Antibody Fv variants against adenosylcobinamide kinase

The Fv covers a surface of adenosylcobinamide kinase from Eubacteriales made mostly of loops, with adjoining strand and helix residues, where hydrophobic side chains lie among glutamates and lysines. All structures and binding outcomes here are computed predictions, and none comes from an assay.

Target: MILIIGGNSQGKLQFAQEMLQIENEMISDGGTCQLEEAFEKPLLNNLHLLISRLKQQGLDPYSFIEQGIENKPEITIICDELGLGVVPIDREERELQELTGRLLCDLARRAAQVYRVHCSIPVKIKG

Starting design: VH: QVQLVQSGAEVKKPGASVKVSCKAFGYTFTDYLIHWVRQAPGQGLEWVGWILPHVGITNYAQKFQGRVTMTRDTSISTAYMELSRLRSDDTAVYYCARSHLSVHIFNIWGQGTMVTVSS VL: DIQMTQSPSSVSASVGDRVTIACRASESVRKFLNWYQQRPGKAPQLLIYAASRLQSGVPSRFSGSGSGTDFTLTINSLQPEDFATYYCQQWWRTPLTFGGGTKLEIK

A model of the two together, with the target as the first chain:
Amino acid sequence: MILIIGGNSQGKLQFAQEMLQIENEMISDGGTCQLEEAFEKPLLNNLHLLISRLKQQGLDPYSFIEQGIENKPEITIICDELGLGVVPIDREERELQELTGRLLCDLARRAAQVYRVHCSIPVKIKG
Amino acid sequence: QVQLVQSGAEVKKPGASVKVSCKAFGYTFTDYLIHWVRQAPGQGLEWVGWILPHVGITNYAQKFQGRVTMTRDTSISTAYMELSRLRSDDTAVYYCARSHLSVHIFNIWGQGTMVTVSS
Amino acid sequence: DIQMTQSPSSVSASVGDRVTIACRASESVRKFLNWYQQRPGKAPQLLIYAASRLQSGVPSRFSGSGSGTDFTLTINSLQPEDFATYYCQQWWRTPLTFGGGTKLEIK
């Protein structure tokens, strides 16, 4: 799989669409998609929102994402890097931030390519 | 400049195996999928499967599962397709083709390798 | 498996004609559809991707349309080099599948 990370609104989605030359209909939104369809399209955007939704429903994000990648190992995944510079006061937010960070480390180890996007500038950090 | 160059034609007997090579030029081999597609004489195109060269993960059409093995050697930018227990209806031109990882659009094709299976 | 059906299987036409080739999927493939041209003895070449997007270097007389199950390749003002076989290919689901092809012959 390809993993694309960076802060919120850093141009990750635009970079992915240009790199892959794909249309909006080919993108799943982790914040709004049907959970069972999250890994069916070429590009999964907002993985951090999908993780939050999975937690809220009492599902294990590691197992869910592992199964999805096993079924579509060529997928491109976009995720925000959470917790850059500010520690949340709310306990649940801190726990979600830590979970997302650990999960991104696992995904980066598995990915064929990893890009980090900052201010619309992508840097290939693996692959 | 970007191109895929395949090994030469092969003649095999039923029950044998064949291994076709596909060497990549002009791009980073591990950044893209390699697909294999075959075409029997006078017939249409049939997808066999793909390999992700970076890690060697494969996806085979169910029809070929158990008879096909796709491999690669990243040091020489070369993908391989081996088909075992050959039968006469495996006679075809075998193409390799490149796509991006997440999008299965075959924008670069090898020249094809004729494999003839006859008694 | 998603079956792709092309029609017609062959068509005879003259230079300057307009030709339309149909491709039908057995279930929705949304816009995950490509068109290829294959000249005799040559590998296929990409013409159209995402149902309607023209590949770089392909002449504008080629166009694609459709979504879901029904797709069309149109060639306006045929040229001598357009006499070839045309294939549609879906990539919504594995196995990736091609239509049976449409052979375009000079009349």

Numbering is sequential along each chain. Binder residues are marked heavy or light, and unmarked residues are the target's. Initially the heavy chain meets Ile2, Leu20, the region around Glu74, and Ala112, Gln113 and Lys124, while the light chain covers Glu23 to Met26 and Glu40 to Pro42. Each variant is made from the working design, the best so far, and compared with it.

1. Light Tyr49Arg is predicted to bind more strongly than the starting design. The tyrosine at this framework position only grazes Gln21, whereas arginine rests against it and forms a hydrogen bond, probably helped by its long, flexible side chain. The substitution is carried forward.

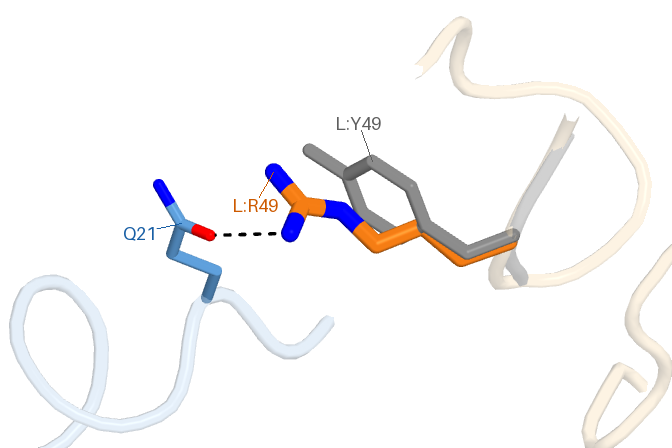
Light Tyr49Arg is shown beside Gln21, with the old side chain gray, the new one orange and the target's residues blue. Only one of the repeated predictions is pictured each time, with dashes for its possible hydrogen bonds; the text counts only contacts that most of the models share.

2. For heavy Val103Leu/His104Val with light Phe32Tyr, the predicted change in binding is a large decrease. In CDR-H3, heavy Val103 lightly touches Leu20, Ile22 and Pro42, and heavy His104 hydrogen-bonds to Glu74; light Phe32 in CDR-L1 lies against Met26 and Pro42. Valine cannot supply that hydrogen bond, but the variant has no reliable modelled placement and no single substitution can be blamed.

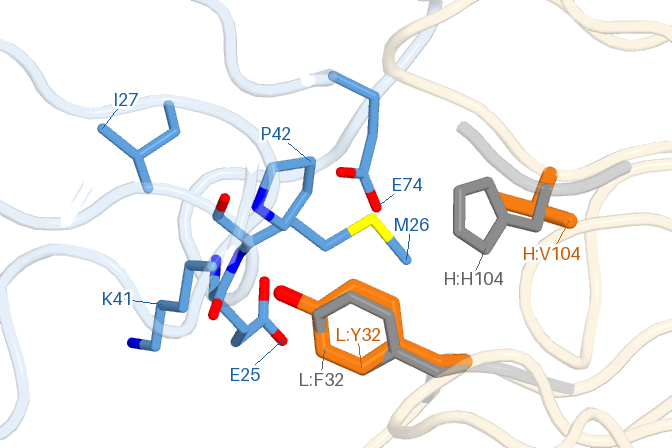
Light Phe32Tyr and heavy His104Val are overlaid on the working design's pose near Met26, Pro42 and Glu74.

3. The light Arg30Asp variant is modelled to bind far less strongly than the working design. This CDR-L1 arginine sits near the similarly charged Lys41, so an acidic replacement might seem attractive. Yet the variant cannot be placed with confidence, and the contacts do not explain the loss.

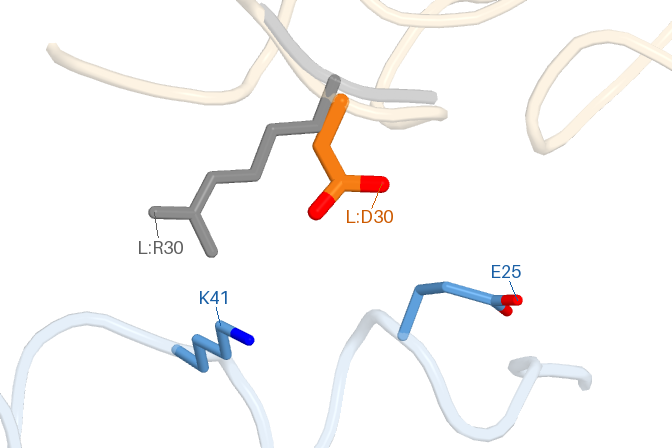
Light Arg30Asp is shown with Glu25 and Lys41.

4. Light Ala50Ile is a predicted improvement on the working design. In CDR-L2, alanine scarcely reaches Met26, while isoleucine contacts Ile22, Glu23 and Met26, suggesting that it fills spare room against this partly hydrophobic loop. Light Lys31 gains a salt bridge to Glu23, although light Trp91 loses contact with Met26. The substitution is kept.

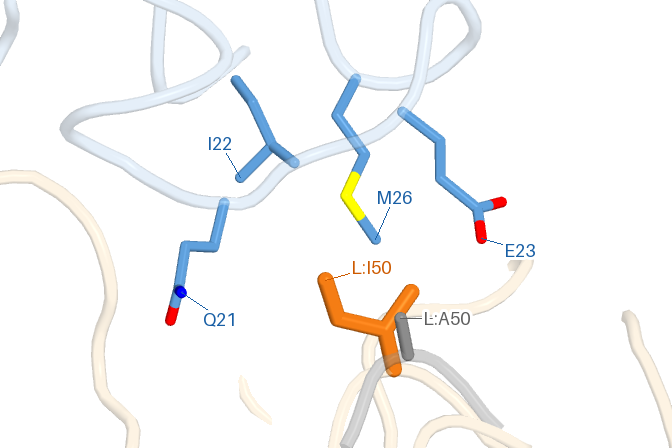
Light Ala50Ile is shown with Gln21, Ile22, Glu23 and Met26.

5. Light Arg30Tyr/Arg49His/Arg53Tyr is expected to weaken binding greatly. Light Arg30 lies near Lys41, light Arg49 hydrogen-bonds to the Gln21 backbone, and light Arg53 in CDR-L2 forms a salt bridge with Glu23. No dependable pose emerges. Removing so much positive charge beside an acidic loop is a plausible cause, though the individual effects are unresolved.

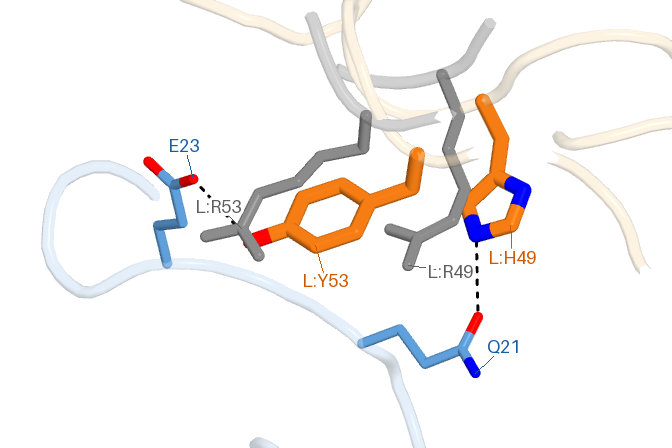
Light Arg49His/Arg53Tyr is shown beside Gln21 and Glu23.

6. Heavy His54Phe/His100Phe with light Ile50Ala is predicted to be highly detrimental to binding. Heavy position 54 in CDR-H2 keeps its Ala112 contact, heavy position 100 in CDR-H3 trades packing against Leu20 for a glancing touch on Met19, and light Ala50 gives up most of the isoleucine's contacts. The pose shifts, and heavy Asp31 and heavy Ser102 lose hydrogen bonds to Gln113 and Glu74, respectively. The loss belongs to the combination.

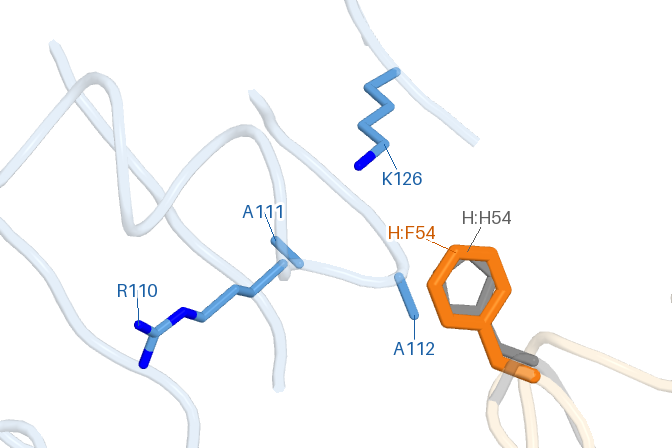
Heavy His54Phe is shown with Arg110, Ala111, Ala112 and Lys126.

7. Light Arg93Lys is about equivalent to the working design in predicted binding. The CDR-L3 arginine forms a salt bridge with Glu40, while lysine finds no lasting contact, so this bridge appears to contribute little. The arginine stays.

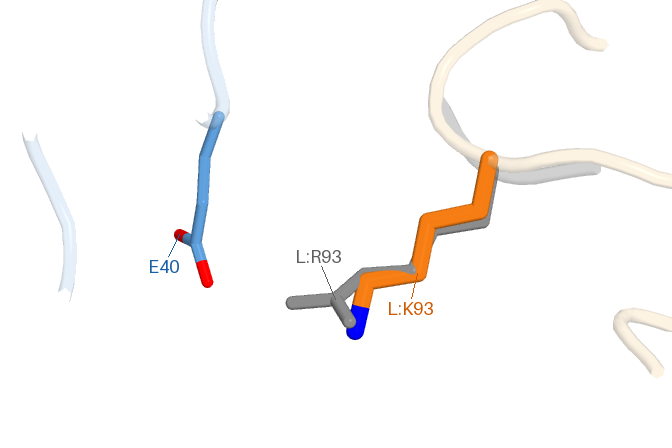
Light Arg93Lys is shown beside Glu40.

8. For light Lys31Arg, computed binding is essentially unchanged. Either side chain at this CDR-L1 position forms a salt bridge with Glu23, which may explain the tolerance. Its packing moves from Glu25 to Glu23, and light Trp91 regains Met26. The working design keeps lysine.

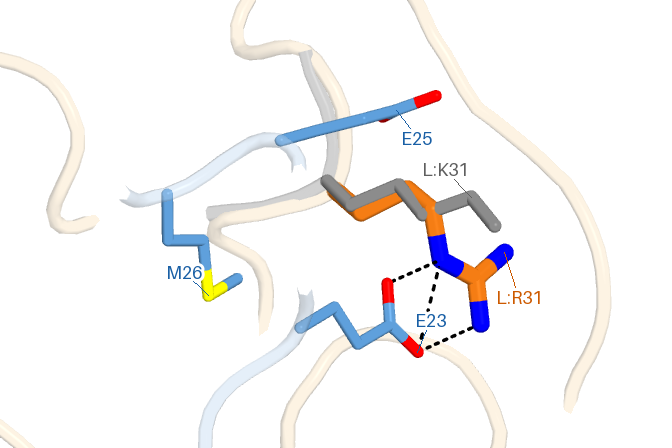
Light Lys31Arg is shown with Glu23, Glu25 and Met26.

9. The light Arg49Tyr variant is predicted to bind much less strongly than the working design. Restoring tyrosine replaces the hydrogen bond to the Gln21 backbone with a marginal contact. Light Trp91 regains Met26 without making up the difference, supporting the value of arginine seen in the first variant.

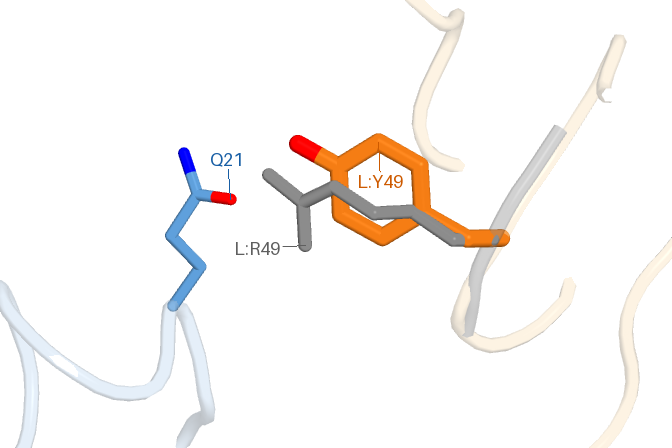
Light Arg49Tyr is shown beside Gln21.

10. Heavy His54Met/His100Phe/Leu101Ile is a computed improvement on the working design. Heavy Met54 reaches Gly127 as well as Ala112. In CDR-H3, heavy Phe100 adds Ile2 and Met19 to the Leu20 contact, and heavy Ile101 adds Glu74 while keeping Ile2. Fuller hydrophobic packing probably helps, but the credit is shared, and heavy Phe100 also appears in the much poorer variant 6. All three are carried forward.

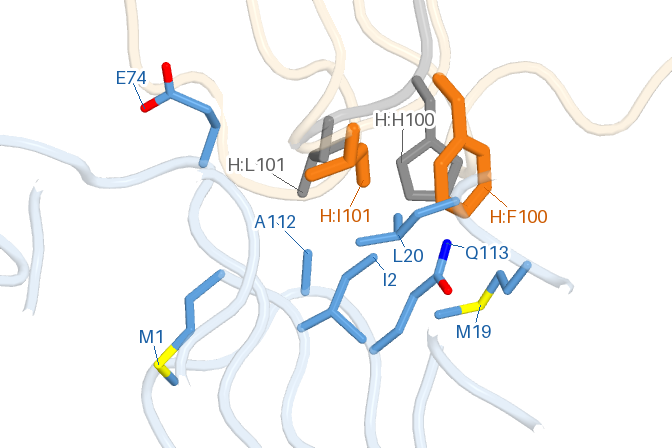
Heavy His100Phe/Leu101Ile is shown with Ile2, Met19, Leu20 and Glu74.

11. Heavy His104Tyr is expected to weaken binding sharply. Tyrosine preserves both the hydrogen bond and the packing with Glu74, and heavy Ser102 gains contacts with Pro42 and Ile75. However, heavy Phe100 loses Ile2, Met19 and Leu20, suggesting that the larger ring rearranges CDR-H3 at the expense of its hydrophobic contacts.

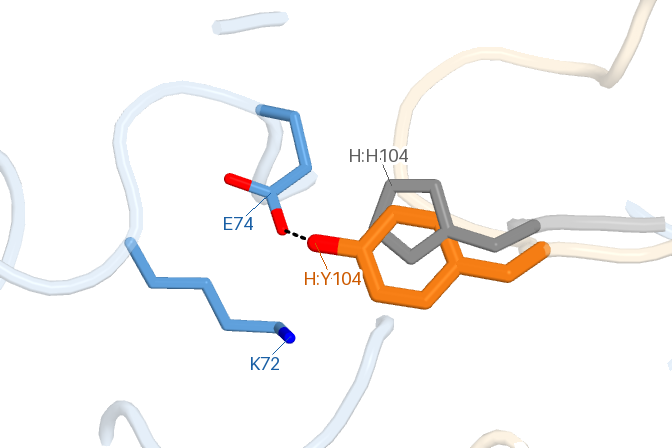
Heavy His104Tyr is shown with Lys72 and Glu74.

12. Heavy Ile57Met/Ile101Asn/Val103Leu is predicted to be very damaging to binding. Beforehand, heavy Ile57 in CDR-H2 rests on Pro73, heavy Ile101 meets Ile2 and Glu74, and heavy Val103 skims Leu20 and Ile22. Polar asparagine may suit Ile2 poorly, but the variant's placement is too uncertain to show new contacts, and the other substitutions may also contribute.

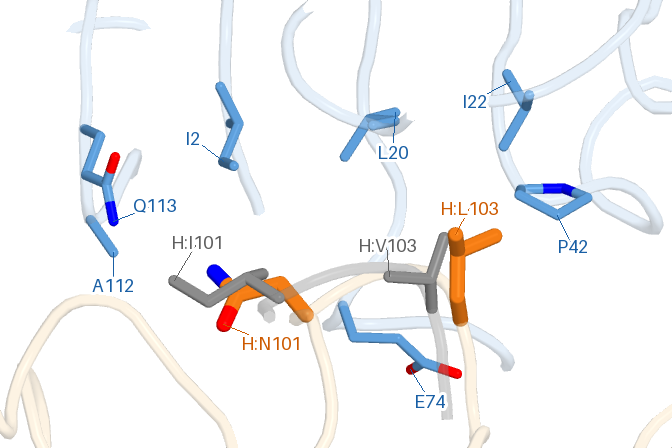
Heavy Ile101Asn/Val103Leu is shown with Ile2, Leu20, Ile22, Pro42 and Glu74.

13. Heavy Met54Asp with light Arg49Tyr/Arg53Lys gives weaker predicted binding than the working design. Heavy Asp54 keeps Ala112 but loses Gly127. Light Lys53 lies against Glu23 without the arginine's salt bridge or its hydrogen bond to the Gln21 backbone, while light position 49 only brushes Gln21 with either residue. Heavy Ser102 also loses a backbone hydrogen bond with Glu74. Any of these losses could matter.

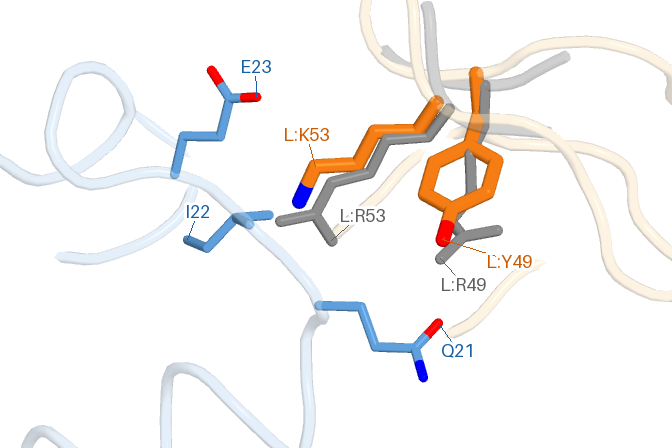
Light Arg49Tyr/Arg53Lys is shown with Gln21, Ile22 and Glu23.

14. For heavy Trp50Met, the predicted change in binding is a decrease. The CDR-H2 tryptophan covers Pro73 and Glu74, whereas methionine hardly reaches Glu74. New packing by heavy Leu33 on Glu74 and light Arg53 on Glu23 apparently cannot replace the broad aromatic ring.

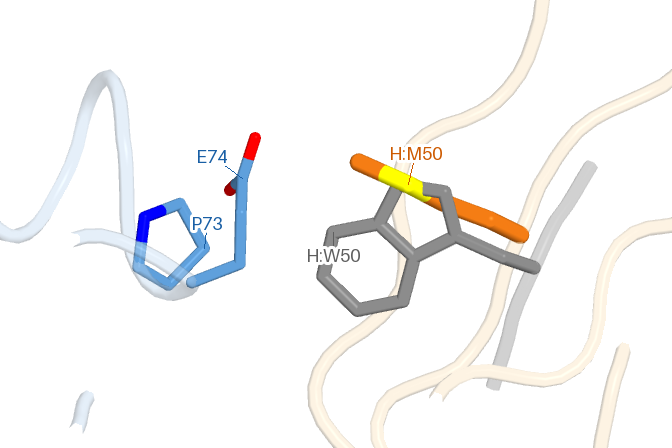
Heavy Trp50Met is shown beside Pro73 and Glu74.

15. The variant combining heavy Trp50Leu with light Phe32Thr/Arg53Ser is modelled to bind far less strongly than the working design. It removes the rings over Pro73, Glu74, Met26 and Pro42, along with the arginine bonded to Gln21 and Glu23. Smaller side chains probably leave these sites unfilled, though there is no trustworthy pose to confirm it.

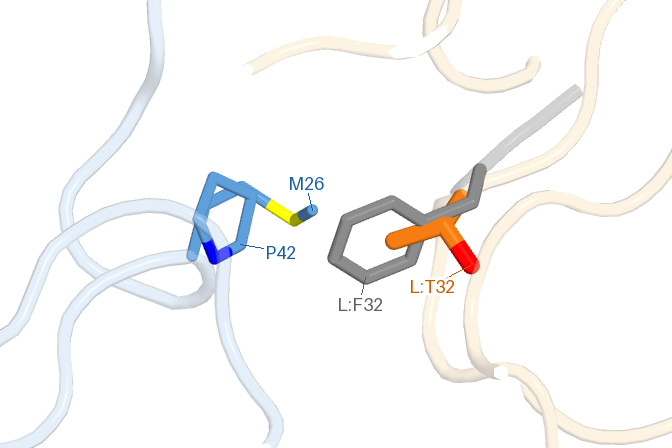
Light Phe32Thr is shown with Met26 and Pro42.

16. Light Trp92Met is a predicted step down from the working design. The CDR-L3 tryptophan lies against Lys41, while methionine merely grazes Glu40, and light Arg93 loses its salt bridge. Since variant 7 sheds that bridge at little cost, losing the ring against the lysine is the likelier cause.

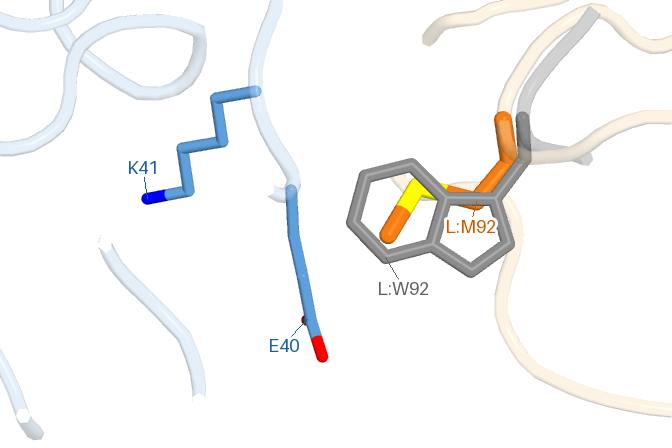
Light Trp92Met is shown beside Glu40 and Lys41.

17. Heavy His104Trp with light Lys31Phe/Arg53His is expected to weaken binding severely. The original residues' hydrogen bonds to Glu74 and Gln21 and salt bridges to Glu23 disappear as the Fv adopts a different pose. Heavy Trp104 meets Asn71, light Phe31 meets Leu59, Asp60, Ser63 and Phe64, and light His53 just reaches Leu59. The lost polar contacts may together help position the Fv.

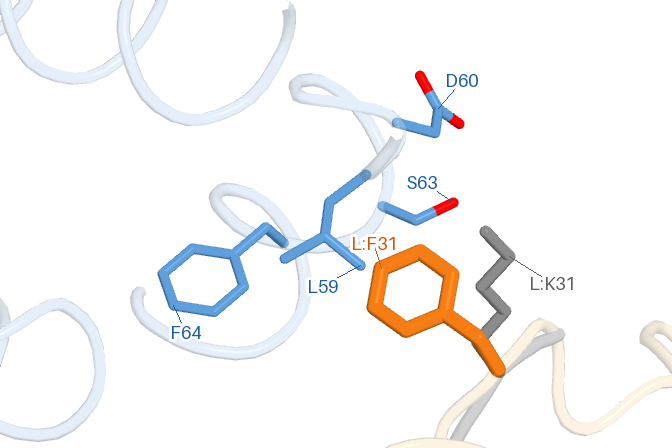
Light Lys31Phe is shown near Leu59, Asp60, Ser63 and Phe64, with the working design overlaid on the variant's pose.

The best design overall is variant 10, which carries light Tyr49Arg/Ala50Ile and heavy His54Met/His100Phe/Leu101Ile. Its interface is modelled with confidence, and its predicted binding is far better than that of the start.

Final design: VH: QVQLVQSGAEVKKPGASVKVSCKAFGYTFTDYLIHWVRQAPGQGLEWVGWILPMVGITNYAQKFQGRVTMTRDTSISTAYMELSRLRSDDTAVYYCARSFISVHIFNIWGQGTMVTVSS VL: DIQMTQSPSSVSASVGDRVTIACRASESVRKFLNWYQQRPGKAPQLLIRIASRLQSGVPSRFSGSGSGTDFTLTINSLQPEDFATYYCQQWWRTPLTFGGGTKLEIK

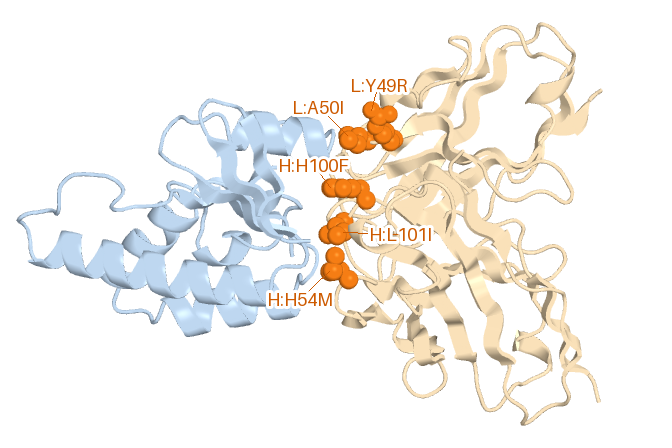
The final complex shows the target in pale blue and the binder in pale orange, with side chains that differ from the start as orange spheres.

On the heavy chain, the predictions favor hydrophobic coverage: heavy Trp50 over Pro73 and Glu74, and heavy Met54, Phe100 and Ile101, as a set, against Ala112, Gly127, Ile2, Met19 and Leu20. Compact heavy His104 suits Glu74 better than tyrosine does. Heavy Ser102 hydrogen-bonds to Glu74 and Thr76, and heavy Asp31 engages Gln113 and Lys124, though neither is varied.

On the light chain, they favor light Ile50 against Ile22 and Met26, aromatic light Trp92 against Lys41, and arginine at light position 49, despite its faint final contact with Gln21. Light position 31 accepts lysine or arginine opposite Glu23, and light position 93 also tolerates either. Light Phe32 over Met26 and Pro42, and light Arg53 at Glu23, look worth keeping, although they are changed only in combinations.

The predictions disfavor replacing heavy Trp50 or light Trp92 with methionine, enlarging heavy His104, reversing the charge of light Arg30, and combinations that strip positive charge from beside Glu23.